Substitutions in a four-helix minibinder against a desulfoferrodoxin domain

An exposed tryptophan, followed in sequence by an arginine, gave the binding site its most distinctive feature: a broad aromatic surface beside a positive charge. The target was the desulfoferrodoxin ferrous iron-binding domain-containing protein from marine sediment metagenome, and the sequence used may represent one domain of it. The binder was a minibinder of 89 residues built from four helices. Structures and binding outcomes alike were computed from predicted interfaces; nothing was measured, and whether any of these designs binds is unknown.

Target sequence: MDVFENCHRISRRCFVRRLATVGISFAIGGLPKPALANVPTVAIDATKLEGNEFEVTVNIFHKGNNIFHYVDKVVLFADGEEVKVWKYSWRRRPESENFSAKTKVSVTQKTVLSLVANCNLHGENKDKGRLVLSLGSVSK

Starting binder sequence: DVLDEIRRIFRRFIRNRRLRRAIRRDFQQFYRRVRRLYRELERAVERGADDEEGQYYIRRMRRLLERFVQKHAGEMSEDDLAEFMDTFQ

Folding the sequences together gives this model.
């Protein structure tokens, strides 16, 4: 029962691992490939301040944070325009696999925020997050 | 610090001496090569090397790690291999 001719000893995660929403895929008879799910995931939160300002918190998760493998850039967009960039390097990596950063955003109209976080090896998050700011409210 | 990270990555191999006798010499040679590259990186940083020069040494260390894992993947359990690949990838 535990045997497939090509290895599908599927237990919790199959021998090939579940496709692994967790981001690891194994090729039969070879090294595991870098998984597509080994890109960052992101979330955006905001708190209304005085006037038309919001304090926006970006939250980033990325499995792997070492000199080989880290988030090297995070970009916050408002209606498709860059409003803030956080850059990292192998010397100045994020402090952990889960990290956050904050910035202030002023709005004059309904504004849609989105977020890109880039892994130096595997690329950008797939779900860009979405947060809608308007005068007096925040929504997804 | 980087050397400590690399030691942590390979700690399971180091502790399991009986099971890894055939690999031990290769691991020692591999570790010496990575240590040498790390020291070259440190010296480059002391000279004020930019991030691109640092990346050159980091890419070389990563390639050595990948080759070592590839050479010995057949002697690793599935869980150990996944743990190593989680570290590099």
């Amino acid at each position: 029962m535990d045997v497939f001719e090509n290895c599908h000893r599927i237990s919790r995660r199959c021998f090939v691992r579940r496709l692994a929403t967790v981001g690891i895929s194994f090729a039969i008879g070879g090294l595991p490939k870098p998984a597509l799910a080994n890109v960052p995931t992101v979330a955006i939160d905001a708190t209304k301040l005085e006037g038309n300002e919001f304090e926006v918190t970006v939250n980033i998760f990325h499995k792997g944070n070492n000199i080989f493998h880290y988030v090297d850039k995070v970009v916050l967009f408002a209606d498709g325009e860059e409003v803030k960039v956080w850059k990292y390097s192998w010397r100045r990596r994020p402090e952990s696999e889960n990290f956050s950063a904050k910035t202030k955003v002023s709005v004059t109209q309904k504004t849609v925020l989105s977020l890109v976080a880039n892994c130096n090896l595997h690329g950008e998050n797939k779900d860009k997050g979405r947060l809608v700011l308007s005068l007096g409210s925040v929504s997804k | 610090d980087v050397l400590d990270e690399i030691r942590r990555i390979f700690r399971r191999f180091i502790r399991n001496r009986r099971l890894r006798r055939a690999i031990r010499r290769d691991f020692q040679q591999f570790y010496r090569r990575v240590r040498r590259l790390y020291r070259e990186l440190e010296r480059a940083v002391e000279r004020g090397a930019d991030d691109e020069e640092g990346q050159y040494y980091i890419r070389r260390m990563r390639r050595l790690l990948e080759r070592f894992v590839q050479k010995h993947a057949g002697e690793m359990s599935e869980d150990d291999l996944a743990e190593f690949m989680d570290t590099f990838q």

The tryptophan is Trp90 of the target and the arginine Arg91. The rest of the site comprised a loop running from Lys63 to Tyr70, with Ile67 and Phe68 as its greasy centre, together with Asn38, Leu121, and strand residues that included Leu31, Pro32 and His122. Each mutant below was compared with the baseline, the best design reached up to that point, which at first was the starting design.

1. The first mutant carried L41E+Q89H, and the pair was predicted to be harmful; the baseline was unchanged. In the baseline, binder Leu41 on helix 2 lay against the target's Trp90, while Gln89, at the chain end, used its backbone to hydrogen-bond the target's Asn38, His69 and His122. The model gave no reliable placement for the mutant, so its new contacts could not be read. A charged glutamate probably suited the aromatic face of Trp90 less well than leucine did, but the two substitutions were not separated.

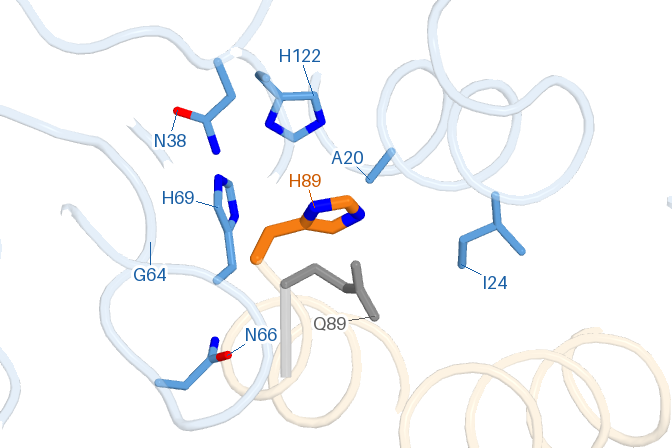
Close-up of Q89H, with the old side chain in gray, the new one in orange and target residues, including Asn38, His69 and His122, in blue. Only one of the repeated predictions is pictured each time, with dashes for its possible hydrogen bonds; a bond that most other predictions lack is treated as absent in the text.

2. R62E+A82G gave a predicted loss, and the baseline stood. Binder Arg62, on helix 3, had rested against the target's Phe68 and Leu121; Ala82, on helix 4, had no steady contact with the target. No dependable pose was obtained for the mutant. Glutamate is shorter than arginine and could have covered less of those two nonpolar residues, although a contribution from the glycine cannot be excluded.

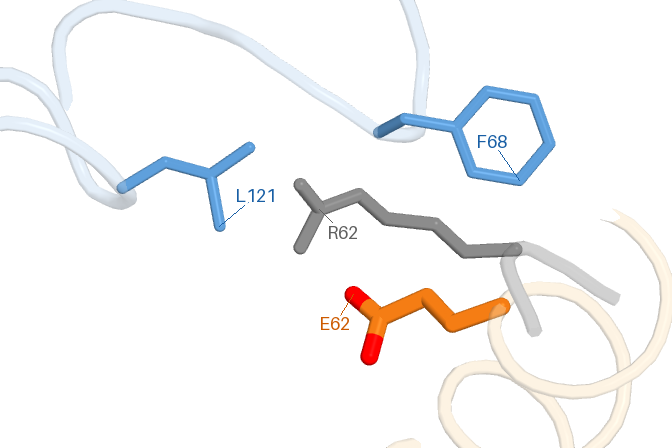
Close-up of R62E, the variant laid onto the baseline pose, with the target's Phe68 and Leu121.

3. The single substitution Q55E was predicted to be harmless, leaving the outcome about level with the baseline, which was retained. Gln55 sat on helix 3, where it hydrogen-bonded the target's Tyr70 and lay against Trp90. Glu55 kept the hydrogen bond to Tyr70 but lost the contact with Trp90, and the whole pose shifted. The two side chains are nearly the same size and both are polar, which may be why the exchange cost so little.

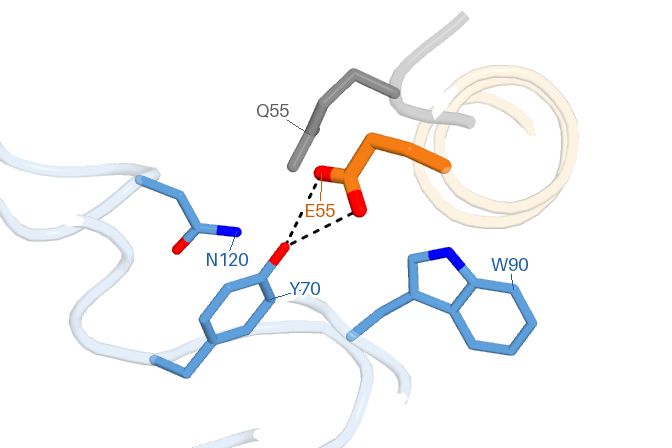
Close-up of Q55E, with the target's Tyr70, Trp90 and Asn120.

4. With L41M+I58H, a loss was predicted, and the baseline was not replaced. Leu41 touched the target's Trp90 from helix 2, while Ile58, on helix 3, was buried against Ile67, Phe68 and Trp90. The mutant's placement was too uncertain to show what replaced these contacts. Histidine is more polar than isoleucine, a likely disadvantage among three such nonpolar neighbours; methionine remains nonpolar, but its own effect was not isolated.

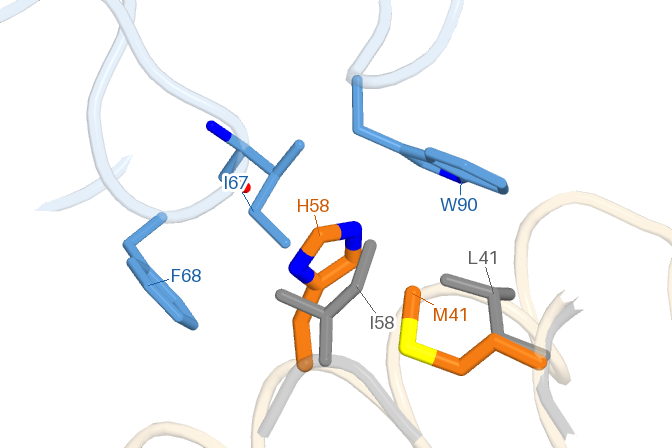
Close-up of I58H and L41M, the variant laid onto the baseline pose, with the target's Ile67, Phe68 and Trp90.

5. I58V+M85V was likewise predicted to be harmful, and the same baseline was kept. Ile58 again faced the target's Ile67, Phe68 and Trp90, whereas Met85, on helix 4, had no steady partner on the target. The new contacts could not be resolved. Valine preserves the nonpolar character of isoleucine but is one carbon smaller, so it may have filled the space between those residues less completely. The change at Met85 could also have contributed.

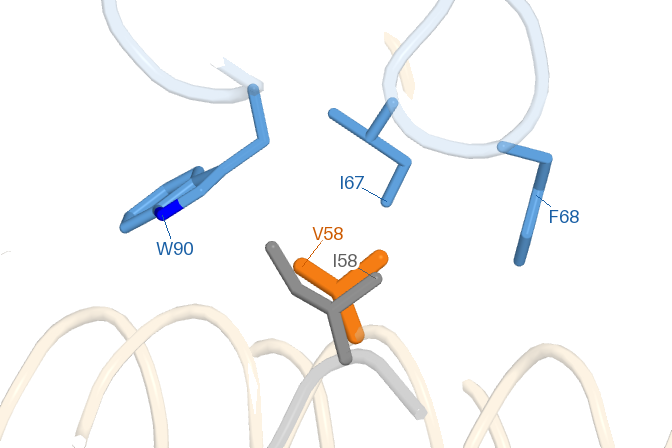
Close-up of I58V, with the target's Ile67, Phe68 and Trp90.

6. E78R+A82S made no appreciable difference to predicted binding, and the baseline was carried forward unaltered. Both positions lay on helix 4, and neither Glu78 nor Ala82 had a steady contact with the target. No trustworthy pose showed whether Arg78 or Ser82 found one. The absence of a contact to lose fits the neutral result, even though glutamate to arginine reverses a charge.

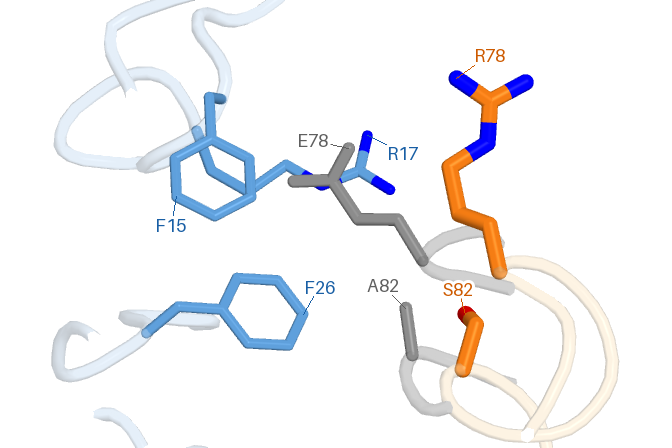
Close-up of E78R and A82S, the variant laid onto the baseline pose, with the target's Phe15, Arg17 and Phe26.

7. In the next mutant, R62E+D79E, the prediction was again a loss, and the baseline remained in place. Arg62 was the residue covering the target's Phe68 and Leu121 from helix 3; Asp79, on helix 4, made no steady contact. The mutant's own interface could not be placed reliably. R62E had now been harmful in two different pairings. The shorter, oppositely charged side chain is therefore a reasonable suspect, though it was never tested alone.

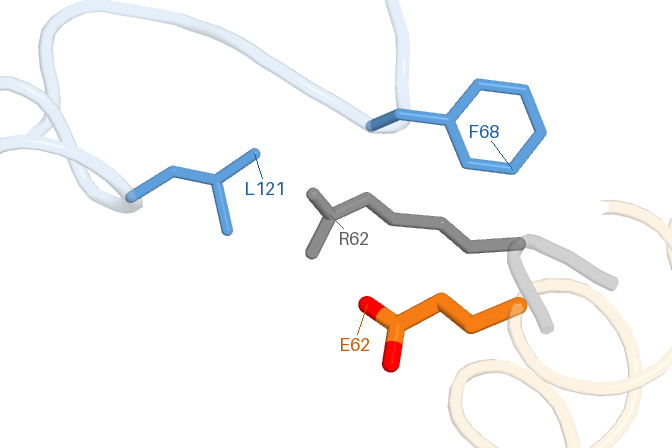
Close-up of R62E, the variant laid onto the baseline pose, with the target's Phe68 and Leu121.

8. E78K+A82I was predicted to be harmful and was not adopted. These were the helix 4 positions without steady target contacts, and the model offered no clear view of the replacements. Since E78R+A82S had been neutral, a positive charge at position 78 was not an obvious cause. The bulkier, nonpolar isoleucine at position 82 may have been the less welcome partner, but the contacts did not settle the matter.

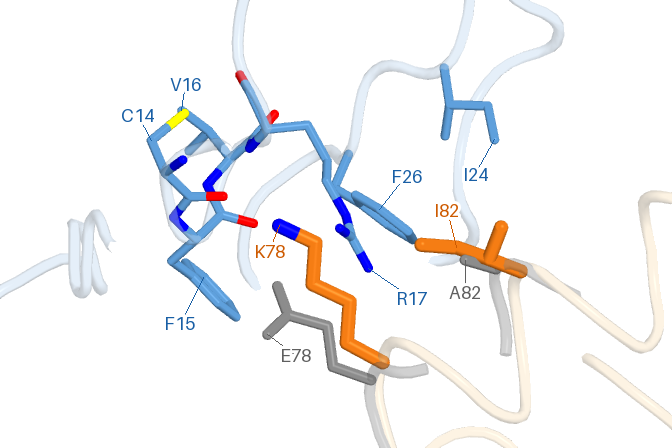
Close-up of E78K and A82I, the variant laid onto the baseline pose, with the target's Cys14, Phe15, Val16, Arg17, Ile24 and Phe26.

9. I9R+R21Q brought a predicted gain, and this mutant became the new baseline. Position 9 lies on helix 1 and position 21 on helix 2; neither residue had a steady target contact before or after substitution. The pose shifted, however. Binder Glu5 gained a hydrogen bond to the target's Asn66, while Arg62 lost its contact with Leu121. The new hydrogen bond may have helped, but the contacts did not show how the two substitutions produced the gain or which mattered more.

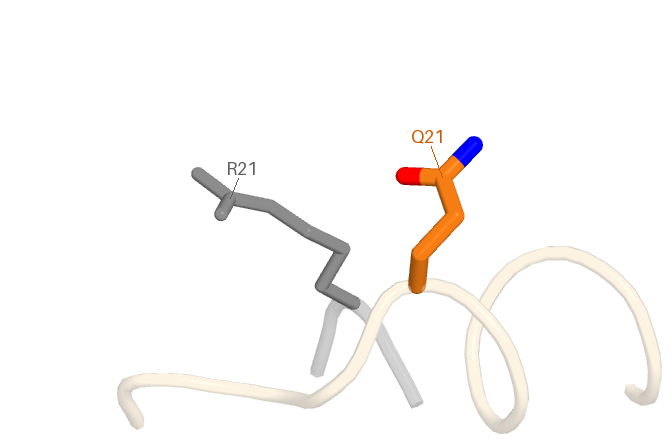
Close-up of R21Q, the earlier binder laid onto the new pose, with no target residue close enough to be drawn.

10. On the new baseline, V2Y+V69M gave a large predicted loss and was set aside. Val2, near the start of helix 1, was in contact with the target's Asn66, Ile67 and Phe68; Val69, on helix 3, had no steady contact. The mutant could not be positioned with any assurance. Tyrosine is much larger than valine and may not have fitted the same space, but methionine is also larger than the valine it replaced, so the loss cannot be assigned to either.

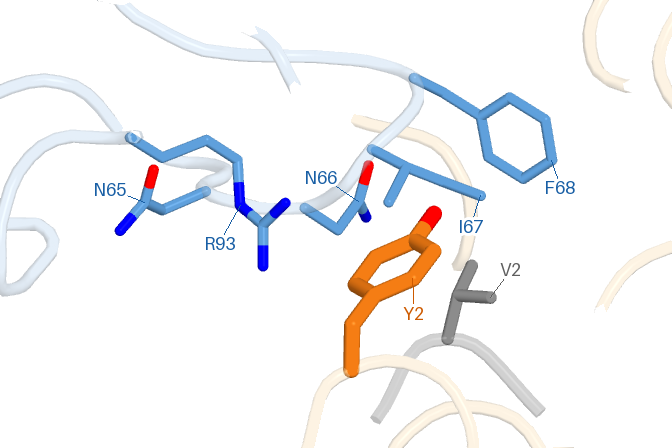
Close-up of V2Y, the variant laid onto the baseline pose, with the target's Asn65, Asn66, Ile67, Phe68 and Arg93.

11. D51L+L81P was predicted to be strongly harmful, and the baseline was retained. Asp51, on helix 3, had only marginal contact with the target's Ser89, Trp90 and Arg91 in this baseline, having formed a salt bridge with Arg91 in the starting design. Leu81, on helix 4, had no steady contact. No usable pose emerged. Leucine removed a negative charge close to Arg91, but proline is also poorly suited to a helix, so the cause remained open.

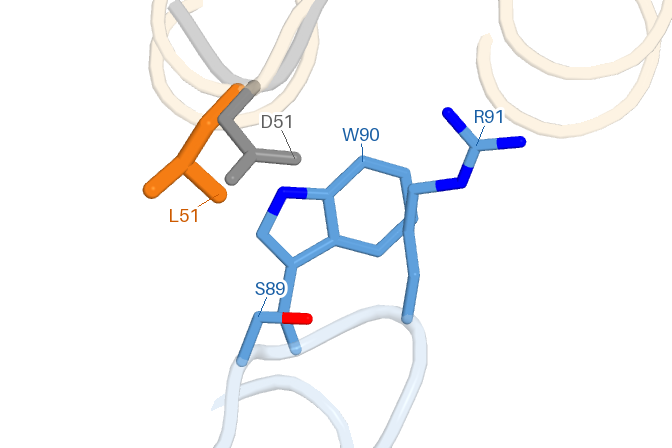
Close-up of D51L, the variant laid onto the baseline pose, with the target's Ser89, Trp90 and Arg91.

12. A82Q, tested alone, was predicted to be harmless, with no real change from the baseline, which was kept. Ala82 had no steady target contact on helix 4. Gln82 made only a marginal one, with the target's Ala35, as the pose shifted. So slight a new contact fits an outcome that hardly moved, and a longer polar side chain was evidently tolerated here by the model.

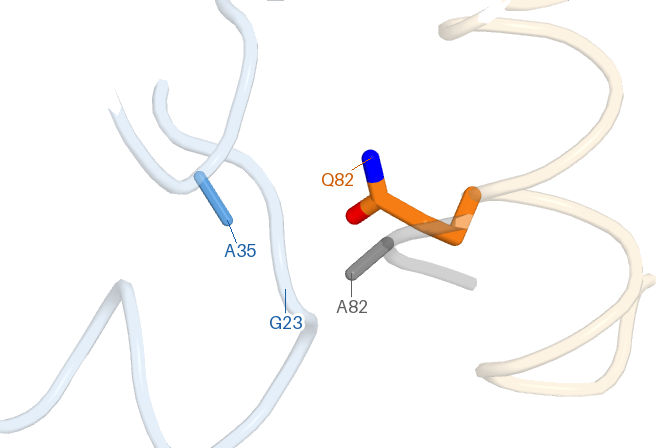
Close-up of A82Q, with the target's Gly23 and Ala35.

13. F88R+Q89V produced a large predicted loss, and the baseline was unchanged. Phe88, at the end of helix 4, lay against the target's Phe68, and Gln89 beside it made a backbone hydrogen bond to His69. The mutant's contacts could not be established. Replacing an aromatic ring with a charged arginine probably weakened the pairing with Phe68, although Q89V was present too and its share is unknown.

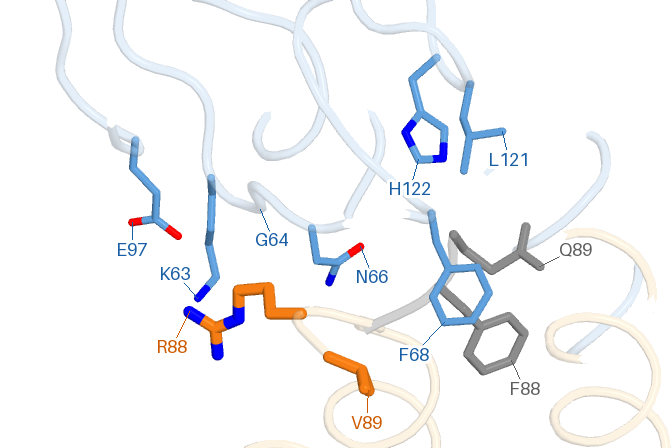
Close-up of Q89V and F88R, the variant laid onto the baseline pose, with target residues including Lys63, Asn66, Phe68, Leu121 and His122.

14. D51V+K71S also gave a large predicted loss and was not carried forward. Asp51 was the helix 3 residue at the edge of the target's Ser89, Trp90 and Arg91; Lys71, further along that helix, had no steady contact with the target. The modelled placement was again unreliable. As with leucine, valine removed the negative charge near Arg91, which may have contributed, but K71S was not tested separately.

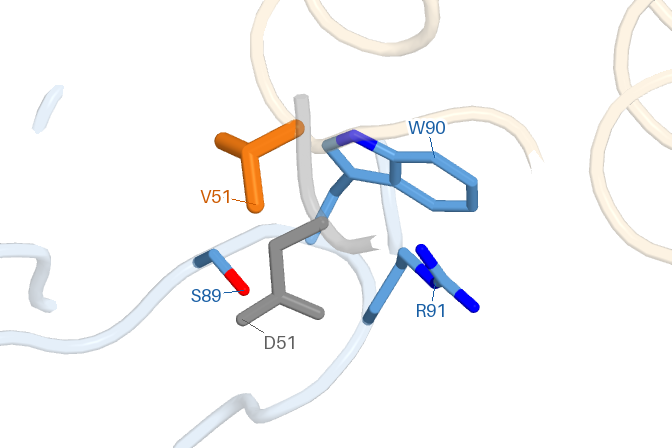
Close-up of D51V, with the target's Ser89, Trp90 and Arg91.

15. For L41I+D51N, the predicted loss was again large, and the baseline stood. Leu41 contacted the target's Trp90, and Asp51 lay marginally against Ser89, Trp90 and Arg91. What the replacements touched could not be determined. Asparagine is close to aspartate in size and still polar but carries no charge, so the result is compatible with a need for negative charge near Arg91. The altered shape of isoleucine at position 41 offers another possible explanation.

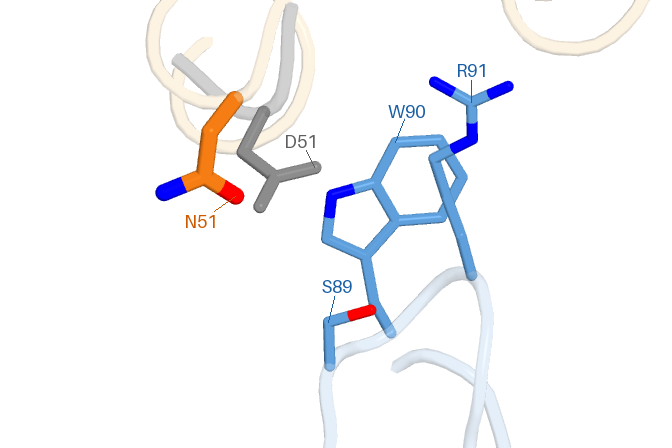
Close-up of D51N, the variant laid onto the baseline pose, with the target's Ser89, Trp90 and Arg91.

16. V69L, a single substitution, was predicted to be severely harmful, and the baseline was kept. Val69 on helix 3 had no steady target contact, and the mutant had no dependable pose, so the contacts did not explain so large an effect. Leucine is only one carbon larger than valine and equally nonpolar. Limited room at this position is one possible reason.

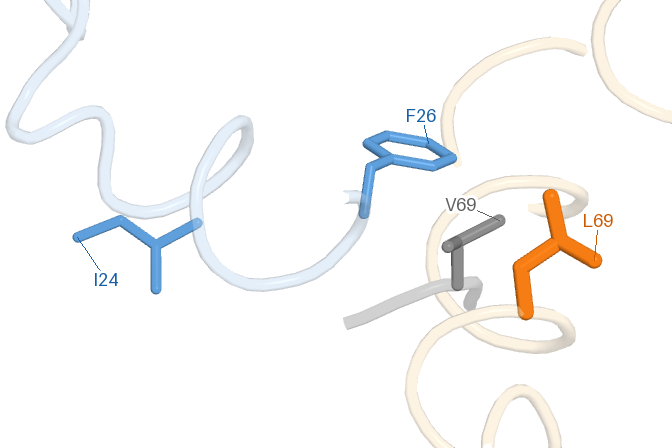
Close-up of V69L, with the target's Ile24 and Phe26.

17. Q89L, also made alone, gave a large predicted gain and became the new baseline. Before the change, the backbone of Gln89 hydrogen-bonded the target's His69; afterwards, the backbone of Leu89 hydrogen-bonded His122 instead. The pose shifted, Arg62 regained its contact with Leu121, and binder Glu83 formed a salt bridge with the target's Lys63. Against this, Glu5 lost its hydrogen bond to Asn66, and Arg9 came near Lys63, a pairing of like charges. The new salt bridge may have helped, but no side-chain contact by Leu89 itself accounted for the gain.

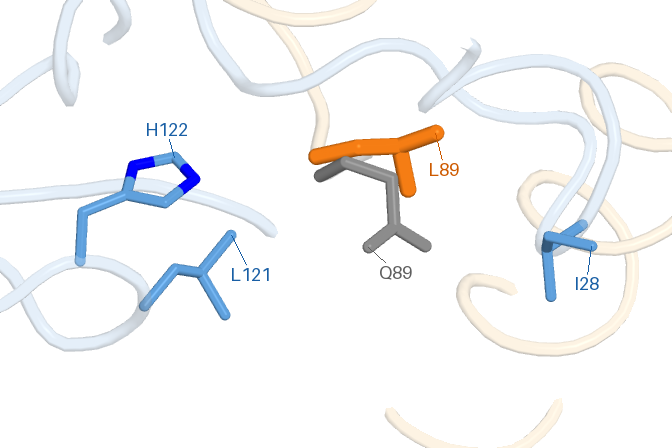
Close-up of Q89L, with the target's Ile28, Leu121 and His122.

18. E83D+M85I brought a further predicted gain and replaced the baseline. Both residues are on helix 4. Asp83 preserved the salt bridge that Glu83 had made with the target's Lys63, while the contact of Met85 with Leu31 gave way to one between Ile85 and Pro32. Keeping the negative charge opposite Lys63 was probably important to the tolerance of E83D, but the gain cannot be divided between the two substitutions.

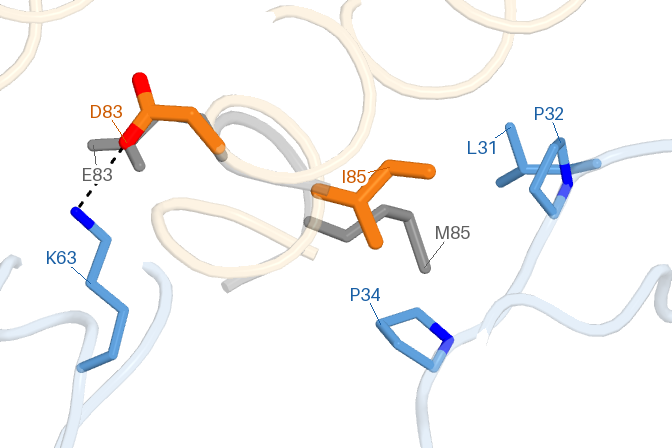
Close-up of M85I and E83D, with the target's Leu31, Pro32, Pro34 and Lys63.

This last mutant was the best design overall, with a large predicted gain over the starting design. It differed from the start by I9R, R21Q, E83D, M85I and Q89L.

Final binder sequence: DVLDEIRRRFRRFIRNRRLRQAIRRDFQQFYRRVRRLYRELERAVERGADDEEGQYYIRRMRRLLERFVQKHAGEMSEDDLADFIDTFL

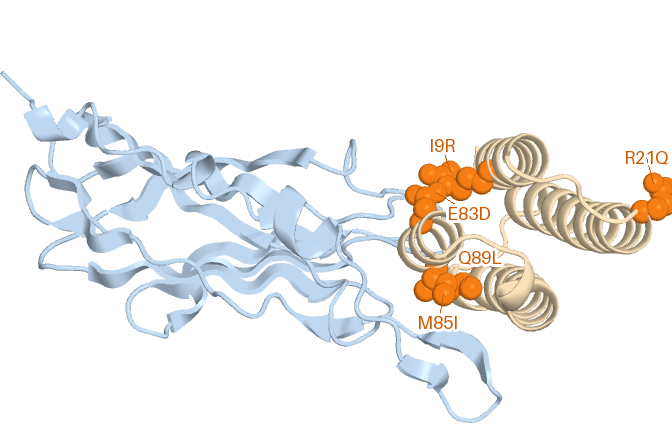
The whole final complex, with the target in pale blue, the binder in pale orange and the side chains that differ from the start as orange spheres.

Taken together, the predictions favored a largely nonpolar interface with a few well-placed charges. Against the target's Trp90, Ile67 and Phe68, they favored nonpolar binder side chains at positions 2, 41, 58 and 88. Every change tried there accompanied a loss, including conservative ones at 41 and 58, but always within a pair. Arg62, covering Phe68 and Leu121, appeared better left as arginine than changed to glutamate, with the same reservation.

Charge seemed to matter at two places. Aspartate at position 51, near Arg91, was the favored residue, since leucine, valine and asparagine all appeared in strongly harmful pairs. An acidic residue at position 83 suited Lys63, and either glutamate or aspartate could form the salt bridge.

Two single substitutions gave the clearest lessons: valine at position 69 should not be enlarged to leucine, and leucine at position 89 was strongly preferred to glutamine, for reasons the contacts left unclear. Isoleucine at position 85 was acceptable beside Pro32 when paired with E83D. Position 55 accepted glutamine or glutamate, and position 82 accepted glutamine. For a binder to this site, the predictions therefore favored close nonpolar cover over the aromatic and aliphatic residues, negative charge near Arg91 and Lys63, and caution about polar intrusions or altered bulk in the packed regions.